# Designing an antibody Fv against a DUF2442 domain-containing protein

The target, a DUF2442 domain-containing protein from Bacteroidota: MENKIKIWFDESQIFIKTILGEQKSMPLKWFPKLLNASKEEREDYSISPFGIHWENIDEDLSFEGFNSFSK

The starting Fv, numbered sequentially along each chain: VH: QVQLQQSGGGSVKPGGSLKLSCSASGFTVSSYLFSWVRQTPEKRLEWVASMMRSGTAFYPDTVKGRFTISRDTVKNIVYLQMSSLRSEDTAMYYCVRKKDNYAYWGQGTTVTVSS VL: DVLLTQTPLSLPVSLGEQASISCRSSQSILSYDGTIFLEWYLQKPGQSPKLLIYKVSNRASGVPDRFSGSGSGTDFTLKISRVEAEDLGIYYCFQSSNGKSTFGGGTKLEIK

The predicted pose of the binder on its target:
């Protein structure tokens, strides 16, 4: 079983699935650089204790943001 | 080369305010995670603020509402605005630029809160 | 809130001996991707803290291989295989999880 976060997109949202199986999402429209990014750009990210970082397009999403929106 | 130069410390009475500065050279402050960490006279280390590259800030409950991390990307400075200061806020304050395999610490600036 | 408890608080050693320092978290510190952002710092007298270990077991740049980190769950250990005089100082564990960070209380490594 993989112990990695899963990240995927539809036309309006970014989704994550945590290693505990929790699925959360946020609206892509809040993140224009990510909304307009290519598939390759969206796949090039890193994880920190604070969130998900797309350094090449200068976009960050906080885990707190996912938790607050999904409440 | 990378350098973090701190300023803005000093002595204040309880209830007072101070704004600490961390001037960066050799890199752009908006490209890194920044944190403020303090060391008490008893040598305990305490995290007091972080800012992501996006500008999103995080604080422990002990200082939330009293401390604000901010930055000026033109002057290339990271700030810590401290208000409603208490004696337990007395410490050496460090700004820290962090990446996985290394951390750069400023030289520290002392804040003393006493009557 | 995550509390990190370090033991011992003071660790007297002879030069050349092994040293082991424990750090225990009050709760799980796993990130959403299963990464544990647990670090070890050394503060030598008169200096800022310096990073030794990141992500539990990875040595920071320039750190000698006599330093090793290990652990899982809530129990983490820093080991120094043969203590040298330059290793003396205060060791801190540090964690970041869920947008908050905490330090352990410190362990002073000193000559017996």

However plausible they seem, all structures and binding effects here are computed predictions, not measurements.

## CDR-L1 and the other binding loops

What consequence does VL p.Asp33Pro/p.Phe37Tyr have for binding? Binding is predicted to weaken relative to the parent, the best design so far, which here is the starting Fv. Neither has a reliable placement on the target, so contacts cannot explain the loss from these CDR-L1 substitutions.

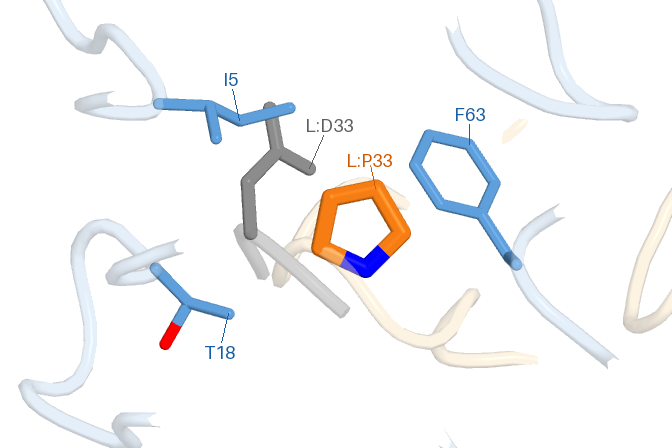
VL p.Asp33Pro near target Ile5, Thr18 and Phe63, with the old binder laid onto the new pose, the old side chain gray, the new one orange and target residues blue. Only one of the repeated predictions is pictured each time, with dashes for its possible hydrogen bonds; the text follows the consensus of the predictions, so the two can differ.

Does VH p.Leu33Ser represent an improvement? No, predicted binding is neither better nor worse. Trading a hydrophobic CDR-H1 side chain for a small polar one leaves the pose unsettled.

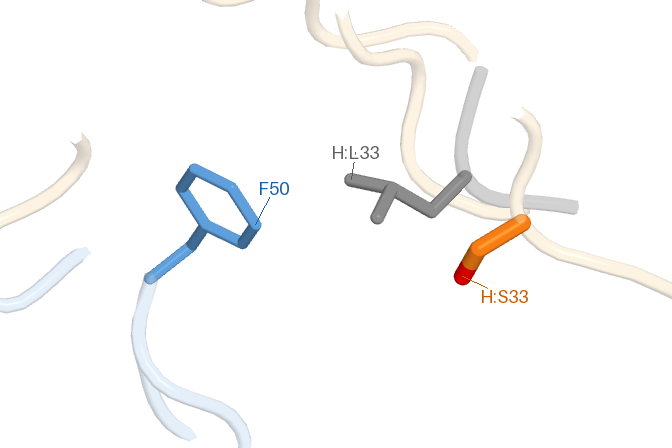
VH p.Leu33Ser with target Phe50.

Is VL p.Asp33Ser/p.Phe37Tyr predicted to bind more strongly? No, it appears comparable, again without a dependable pose. It differs from the first mutant only at VL position 33, which suggests that proline, with its rigid backbone, was the liability there.

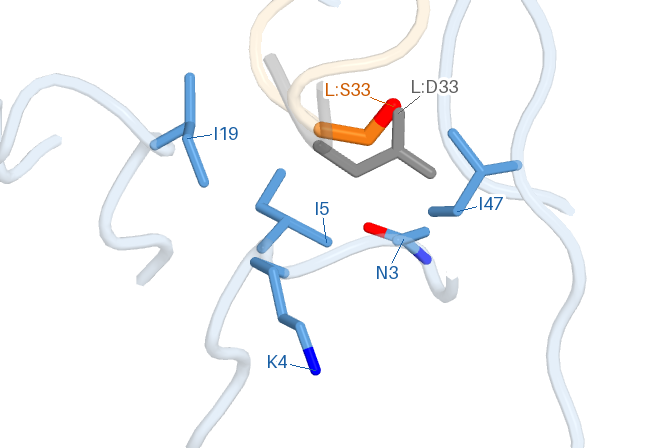
VL p.Asp33Ser with target Asn3, Lys4, Ile5, Ile19 and Ile47.

What does VH p.Ser50Tyr with VL p.Ser97Gly do to binding? The prediction is essentially unchanged. A larger side chain in CDR-H2 and a more flexible CDR-L3 still give no convincing placement.

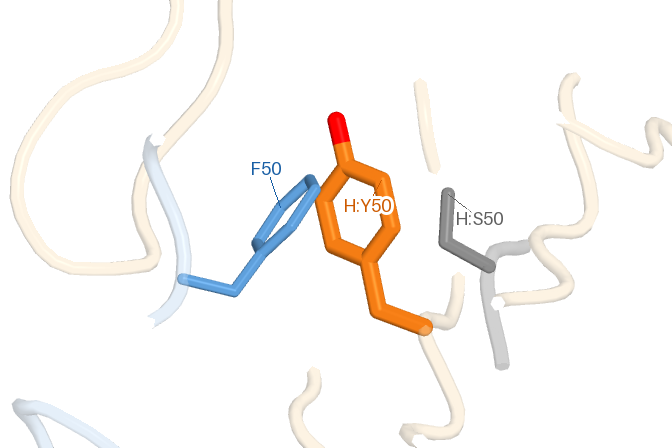
VH p.Ser50Tyr with target Phe50.

Is VH p.Phe58Tyr with VL p.Tyr32Asp an improvement? No, it is a predicted regression, and the starting Fv remains the parent. CDR-H2 gains a hydroxyl and CDR-L1 swaps a ring for a charge, but with no trustworthy pose, neither can be singled out.

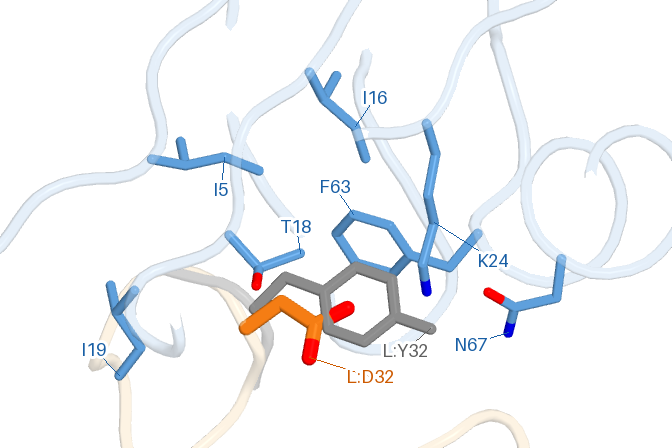
VL p.Tyr32Asp with target Ile16, Thr18, Lys24, Phe63 and nearby residues.

## CDR-H1, CDR-H2 and the light-chain loops

Is VH p.Leu33Trp/p.Ser54Ala predicted to bind more strongly? Yes, far more strongly, and it becomes the parent. A well-defined pose emerges. VH Trp33 in CDR-H1 lies against target Ser48 and Phe50. VH Ala54 in CDR-H2 nestles against target Asp58, Glu59 and Asp60, and its backbone hydrogen-bonds to that Asp60. This mutant alone cannot show which substitution matters more.

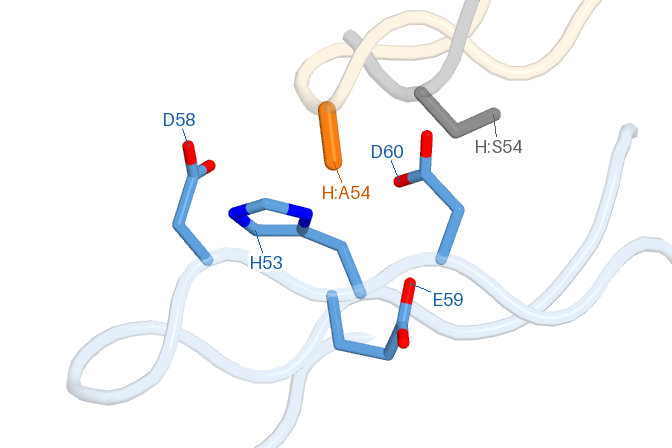
VH p.Ser54Ala with target His53, Asp58, Glu59 and Asp60.

What consequence does VL p.Leu30Pro have? Modelled binding becomes weaker. VL Leu30 in CDR-L1 rests on target Ile19 and Leu20, whereas proline makes no lasting contact. VL Tyr32 also loses target Lys24, and VH Met52 loses target Leu61 and Ser62. Despite new contacts elsewhere, giving up this hydrophobic patch probably costs the design.

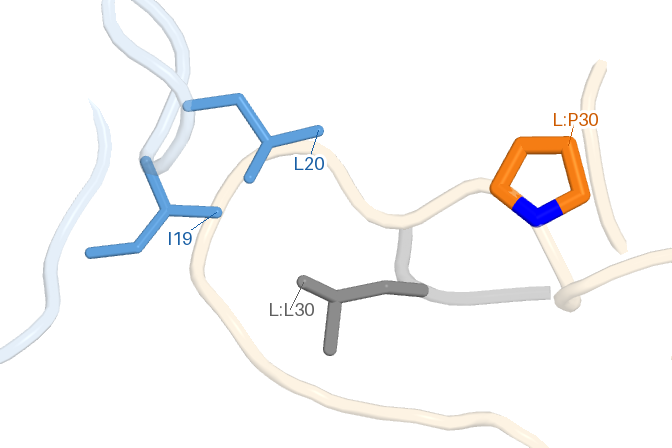
VL p.Leu30Pro with target Ile19 and Leu20.

Does the reversion VH p.Trp33Leu improve binding? No, it is predicted to be about level, so tryptophan stays. Leucine keeps target Phe50 but loses target Ser48. VH Trp47 and Ser50 now also meet target Phe50, while the backbone hydrogen bonds from VL Asn98 and Gly99 to target Pro49 disappear. Since this mutant differs from the starting Fv only by VH Ala54, the alanine seems to account for most of the earlier gain.

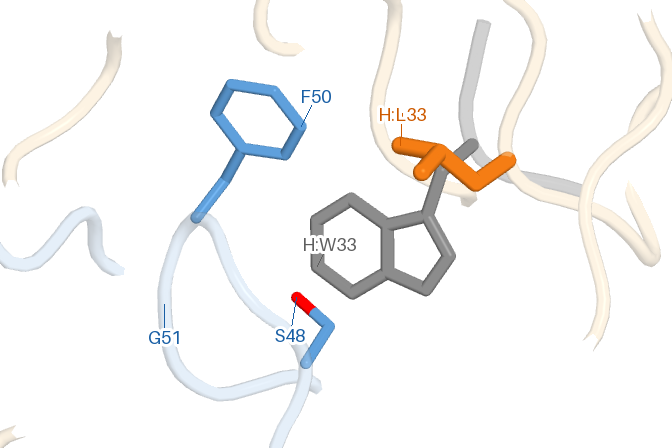
VH p.Trp33Leu with target Ser48, Phe50 and Gly51.

Is VL p.Gly34Asp/p.Ser96Asp predicted to bind more strongly? No, it appears to bind far more weakly, and the pose becomes unreliable. In the parent, VL Gly34 in CDR-L1 grazes target Ile19, and VL Ser96 in CDR-L3 sits against target Phe50. Carboxylates plausibly suit these nonpolar neighbours poorly, though either substitution could be responsible.

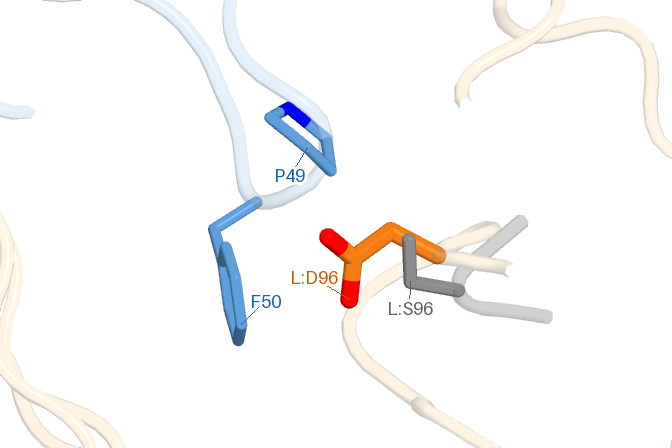
VL p.Ser96Asp with target Pro49 and Phe50.

How does VL p.Phe37Trp affect binding? Predicted binding becomes stronger, and this mutant is the new parent. The phenylalanine in CDR-L1 contacts target Pro49, while tryptophan covers both Pro49 and Ser48. VH Ser50 also comes to rest on target Phe50. Aromatic faces pair well with proline, and the broader indole probably fits this target loop more fully.

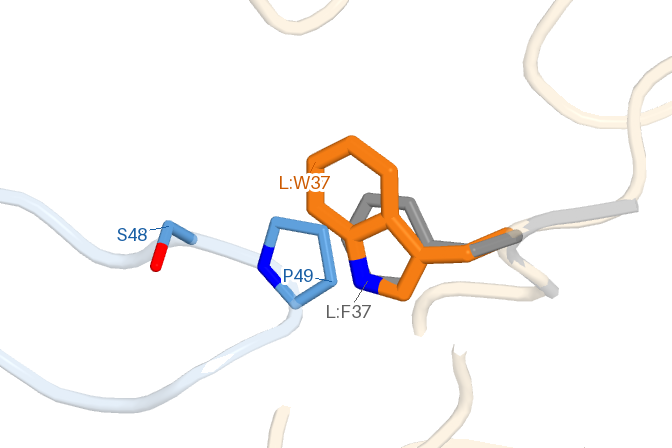
VL p.Phe37Trp with target Ser48 and Pro49.

## CDR-L1 and the heavy-chain contact loops

Does VH p.Ser35Asn with VL p.Tyr32Arg represent an improvement? No, it is a large predicted regression, with no reliable pose left. VH Ser35 in CDR-H1 only brushes target Phe50. VL Tyr32, however, packs against target Ile16, Thr18, Lys24 and Phe63, hydrogen-bonds to target Asn67, and pairs backbone to backbone with target Ile19. Arginine may be a poor substitute in that largely nonpolar site, but crowding by the new asparagine cannot be excluded.

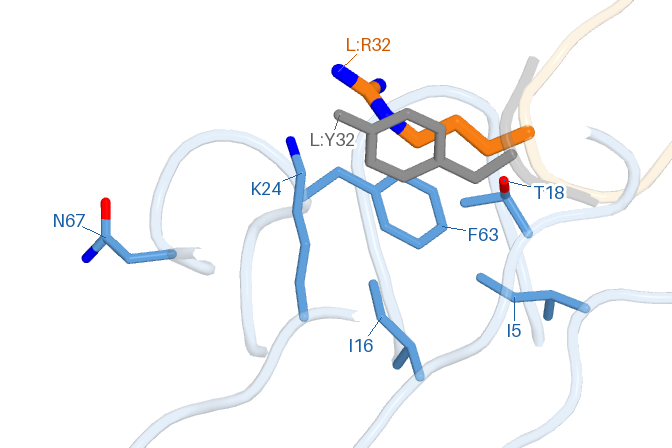
VL p.Tyr32Arg with target Ile16, Thr18, Lys24, Phe63, Asn67 and Ile5.

Is VH p.Thr56Leu predicted to bind more strongly? No, it appears comparable, and threonine is retained. Both residues pack against target Asp60 and hydrogen-bond to it through their CDR-H2 backbone. Leucine gives up threonine's side-chain hydrogen bond to that aspartate but reaches target Ser62, apparently an even trade.

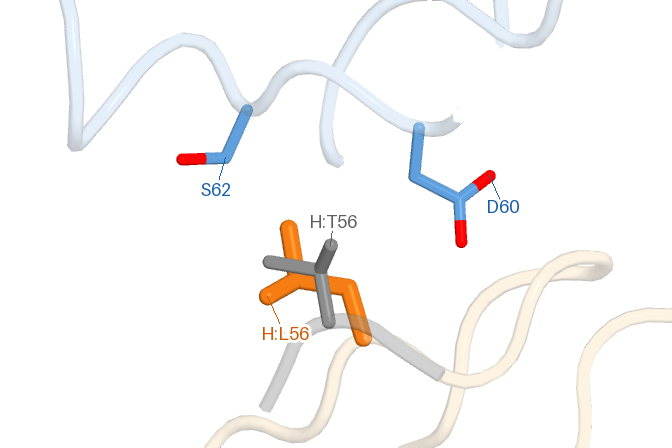
VH p.Thr56Leu with target Asp60 and Ser62.

What consequence does VL p.Asp33Tyr have? Binding is expected to weaken. The aspartate touches target Ile47. Tyrosine keeps that contact, adds target Ile5, Ser48 and Phe63, and hydrogen-bonds to the backbone of that serine, while VL Asn98 loses target Phe63. The contacts do not readily explain the decline, which shows that touching more of the target need not help.

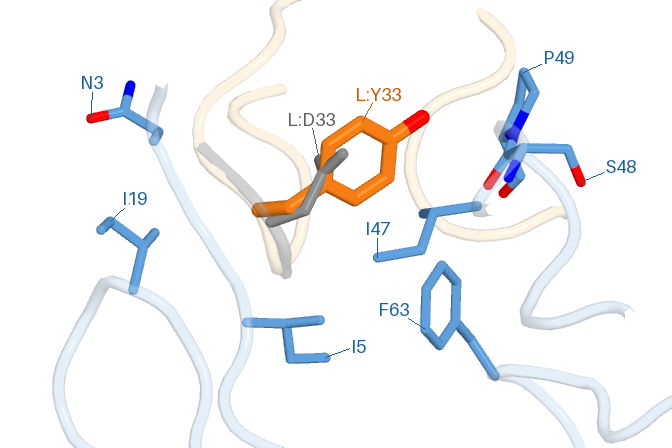
VL p.Asp33Tyr with target Ile5, Ile47, Ser48, Phe63 and nearby residues.

Is VL p.Tyr32Thr an improvement? No, the prediction is a regression. Threonine keeps target Phe63 and the hydrogen bond to target Asn67, and picks up target Phe66. It loses target Ile16, Thr18 and Lys24 and the backbone pairing with target Ile19, which VL Leu30 also stops touching. The long aromatic side chain seems to hold CDR-L1 against this surface, consistent with the poor showing of the mutants containing aspartate or arginine here.

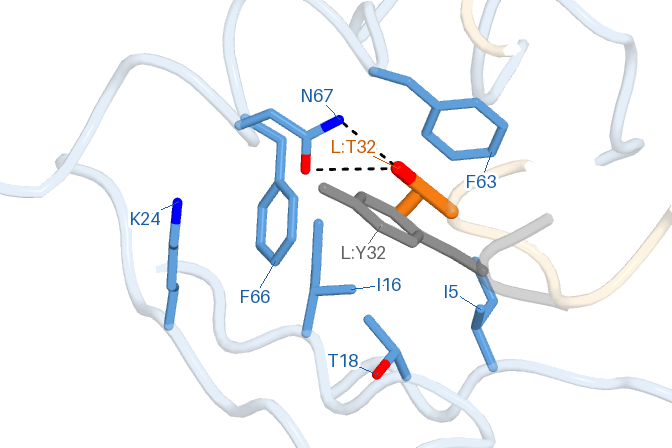
VL p.Tyr32Thr with target Ile16, Thr18, Lys24, Phe63, Phe66, Asn67 and Ile5.

Is the reversion VH p.Ala54Ser predicted to bind more strongly? No, it appears to bind more weakly. Serine keeps the backbone hydrogen bond to target Asp60 and adds one from its hydroxyl, but loses alanine's packing on target Asp58 and Glu59. VH Gly55 and Thr56 also lose their hydrogen bonds to target Asp60. The hydroxyl may compete for the carboxylate, whereas a methyl lets the whole CDR-H2 turn cradle it.

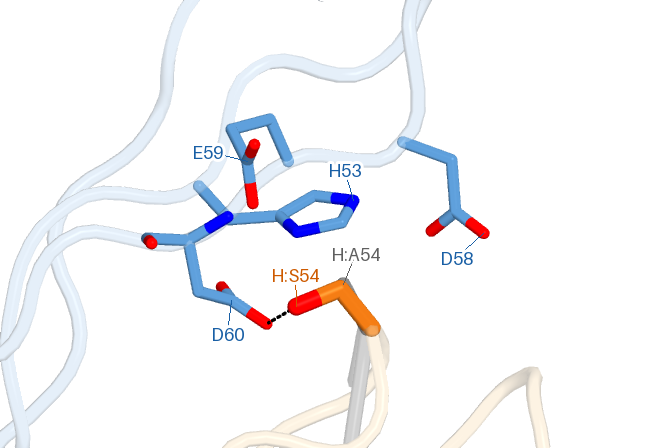
VH p.Ala54Ser with target His53, Asp58, Glu59 and Asp60.

## CDR-L3, CDR-H1 and CDR-H3

What does VL p.Ser97Ile do to binding? Computed binding becomes stronger, and the mutant takes over as parent. Serine and isoleucine alike only skim target Pro49. Elsewhere, VL Asp33 gains target Ile5, VH Met52 loses target Ser62, and VL Asn98 loses target Phe63. These shifts offer no clear explanation, although a β-branched residue might steady CDR-L3.

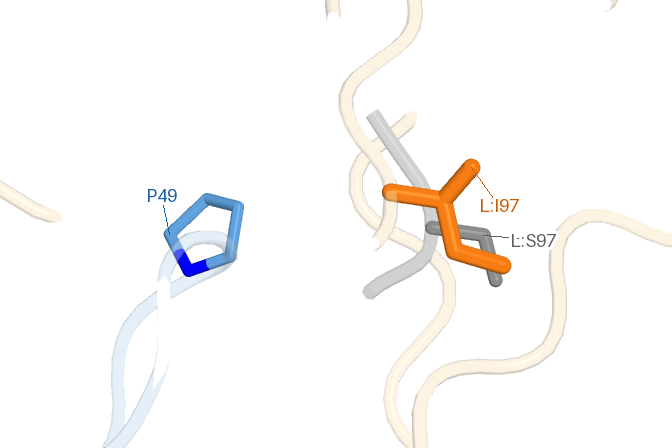
VL p.Ser97Ile with target Pro49.

Does VH p.Phe34Met/p.Tyr102Asp represent an improvement? No, predicted binding is neither better nor worse, and the parent is kept. Neither the CDR-H1 position nor the CDR-H3 position makes sustained contact with the target before or after, which probably explains the tolerance.

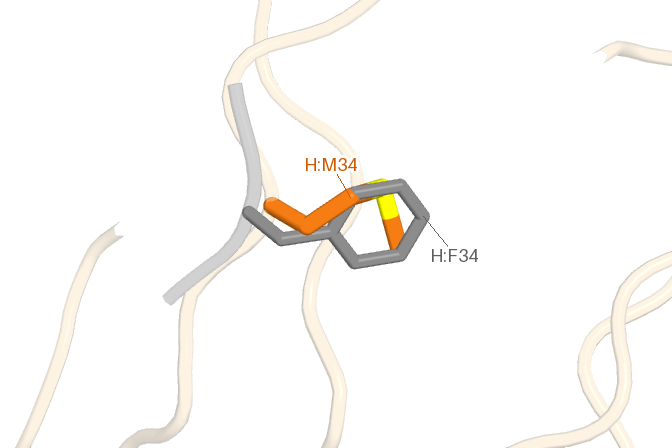
VH p.Phe34Met, with no target residue close enough to be drawn.

Is VL p.Gly99Gln predicted to bind more strongly? No, it appears to bind far more weakly. VL Gly99 in CDR-L3 forms a backbone-to-backbone hydrogen bond with target Pro49. Glutamine loses it, instead packing against target Phe50 and Glu64 and hydrogen-bonding to the latter's backbone. Glycine's small size and flexibility probably allow a close approach that side-chain contacts cannot replace.

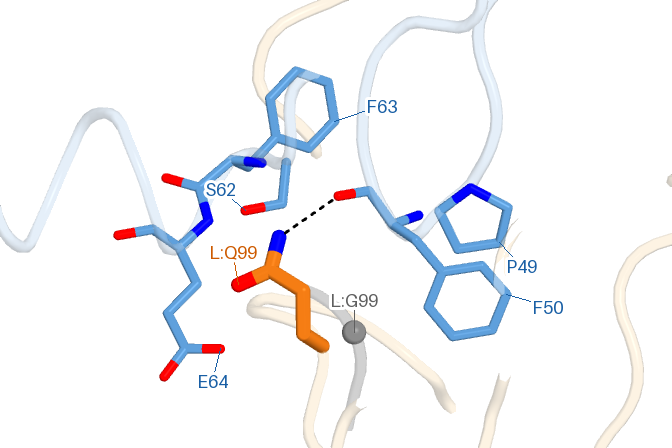
VL p.Gly99Gln with target Pro49, Phe50, Ser62, Phe63 and Glu64.

## The whole interface

The best design overall carries VH p.Leu33Trp/p.Ser54Ala and VL p.Phe37Trp/p.Ser97Ile. It is predicted to bind far better than the starting Fv, with a confidently modelled interface.

Its sequence: VH: QVQLQQSGGGSVKPGGSLKLSCSASGFTVSSYWFSWVRQTPEKRLEWVASMMRAGTAFYPDTVKGRFTISRDTVKNIVYLQMSSLRSEDTAMYYCVRKKDNYAYWGQGTTVTVSS VL: DVLLTQTPLSLPVSLGEQASISCRSSQSILSYDGTIWLEWYLQKPGQSPKLLIYKVSNRASGVPDRFSGSGSGTDFTLKISRVEAEDLGIYYCFQSINGKSTFGGGTKLEIK

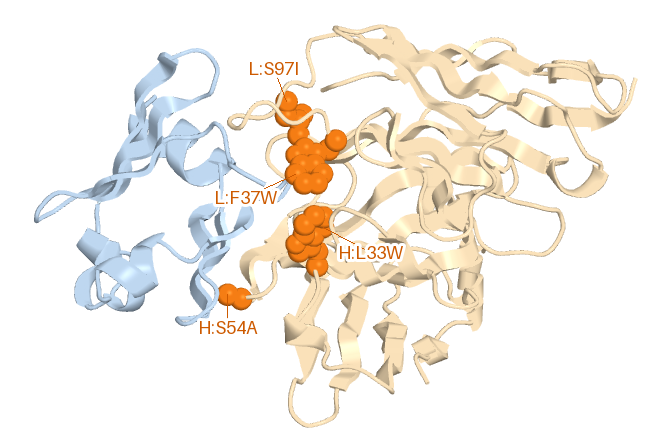
The whole final complex, with the target pale blue, the binder pale orange and side chains that differ from the start as orange spheres.

What does this target want from a binder? Around target Asp60, the predictions favor a CDR-H2 turn that offers backbone hydrogen bonds from VH positions 54 to 56. Alanine is preferred to serine at VH 54, while VH 56 accepts threonine or leucine. Alongside, VH Arg53 forms a salt bridge with target Glu55, and VH Met52 and Phe58 pack against target Phe50.

At the target's Ser48–Pro49–Phe50 loop, they favor tryptophan at VL 37 and a hydrophobic residue at VH 33, where leucine does about as well as tryptophan. CDR-L3 does best with glycine at VL 99, whose backbone joins that of VL Asn98 in bonding to target Pro49, and with isoleucine at VL 97, for reasons that remain unclear.

On the surface spanning target Ile16 to Lys24, Phe63 and Asn67, they favor keeping VL Tyr32 and Leu30. They disfavor proline at VL 30 or 33, tyrosine at VL 33, threonine at VL 32 and glutamine at VL 99. Charges introduced at VL 32, 34 or 96 also look risky, although these appear only in combined substitutions.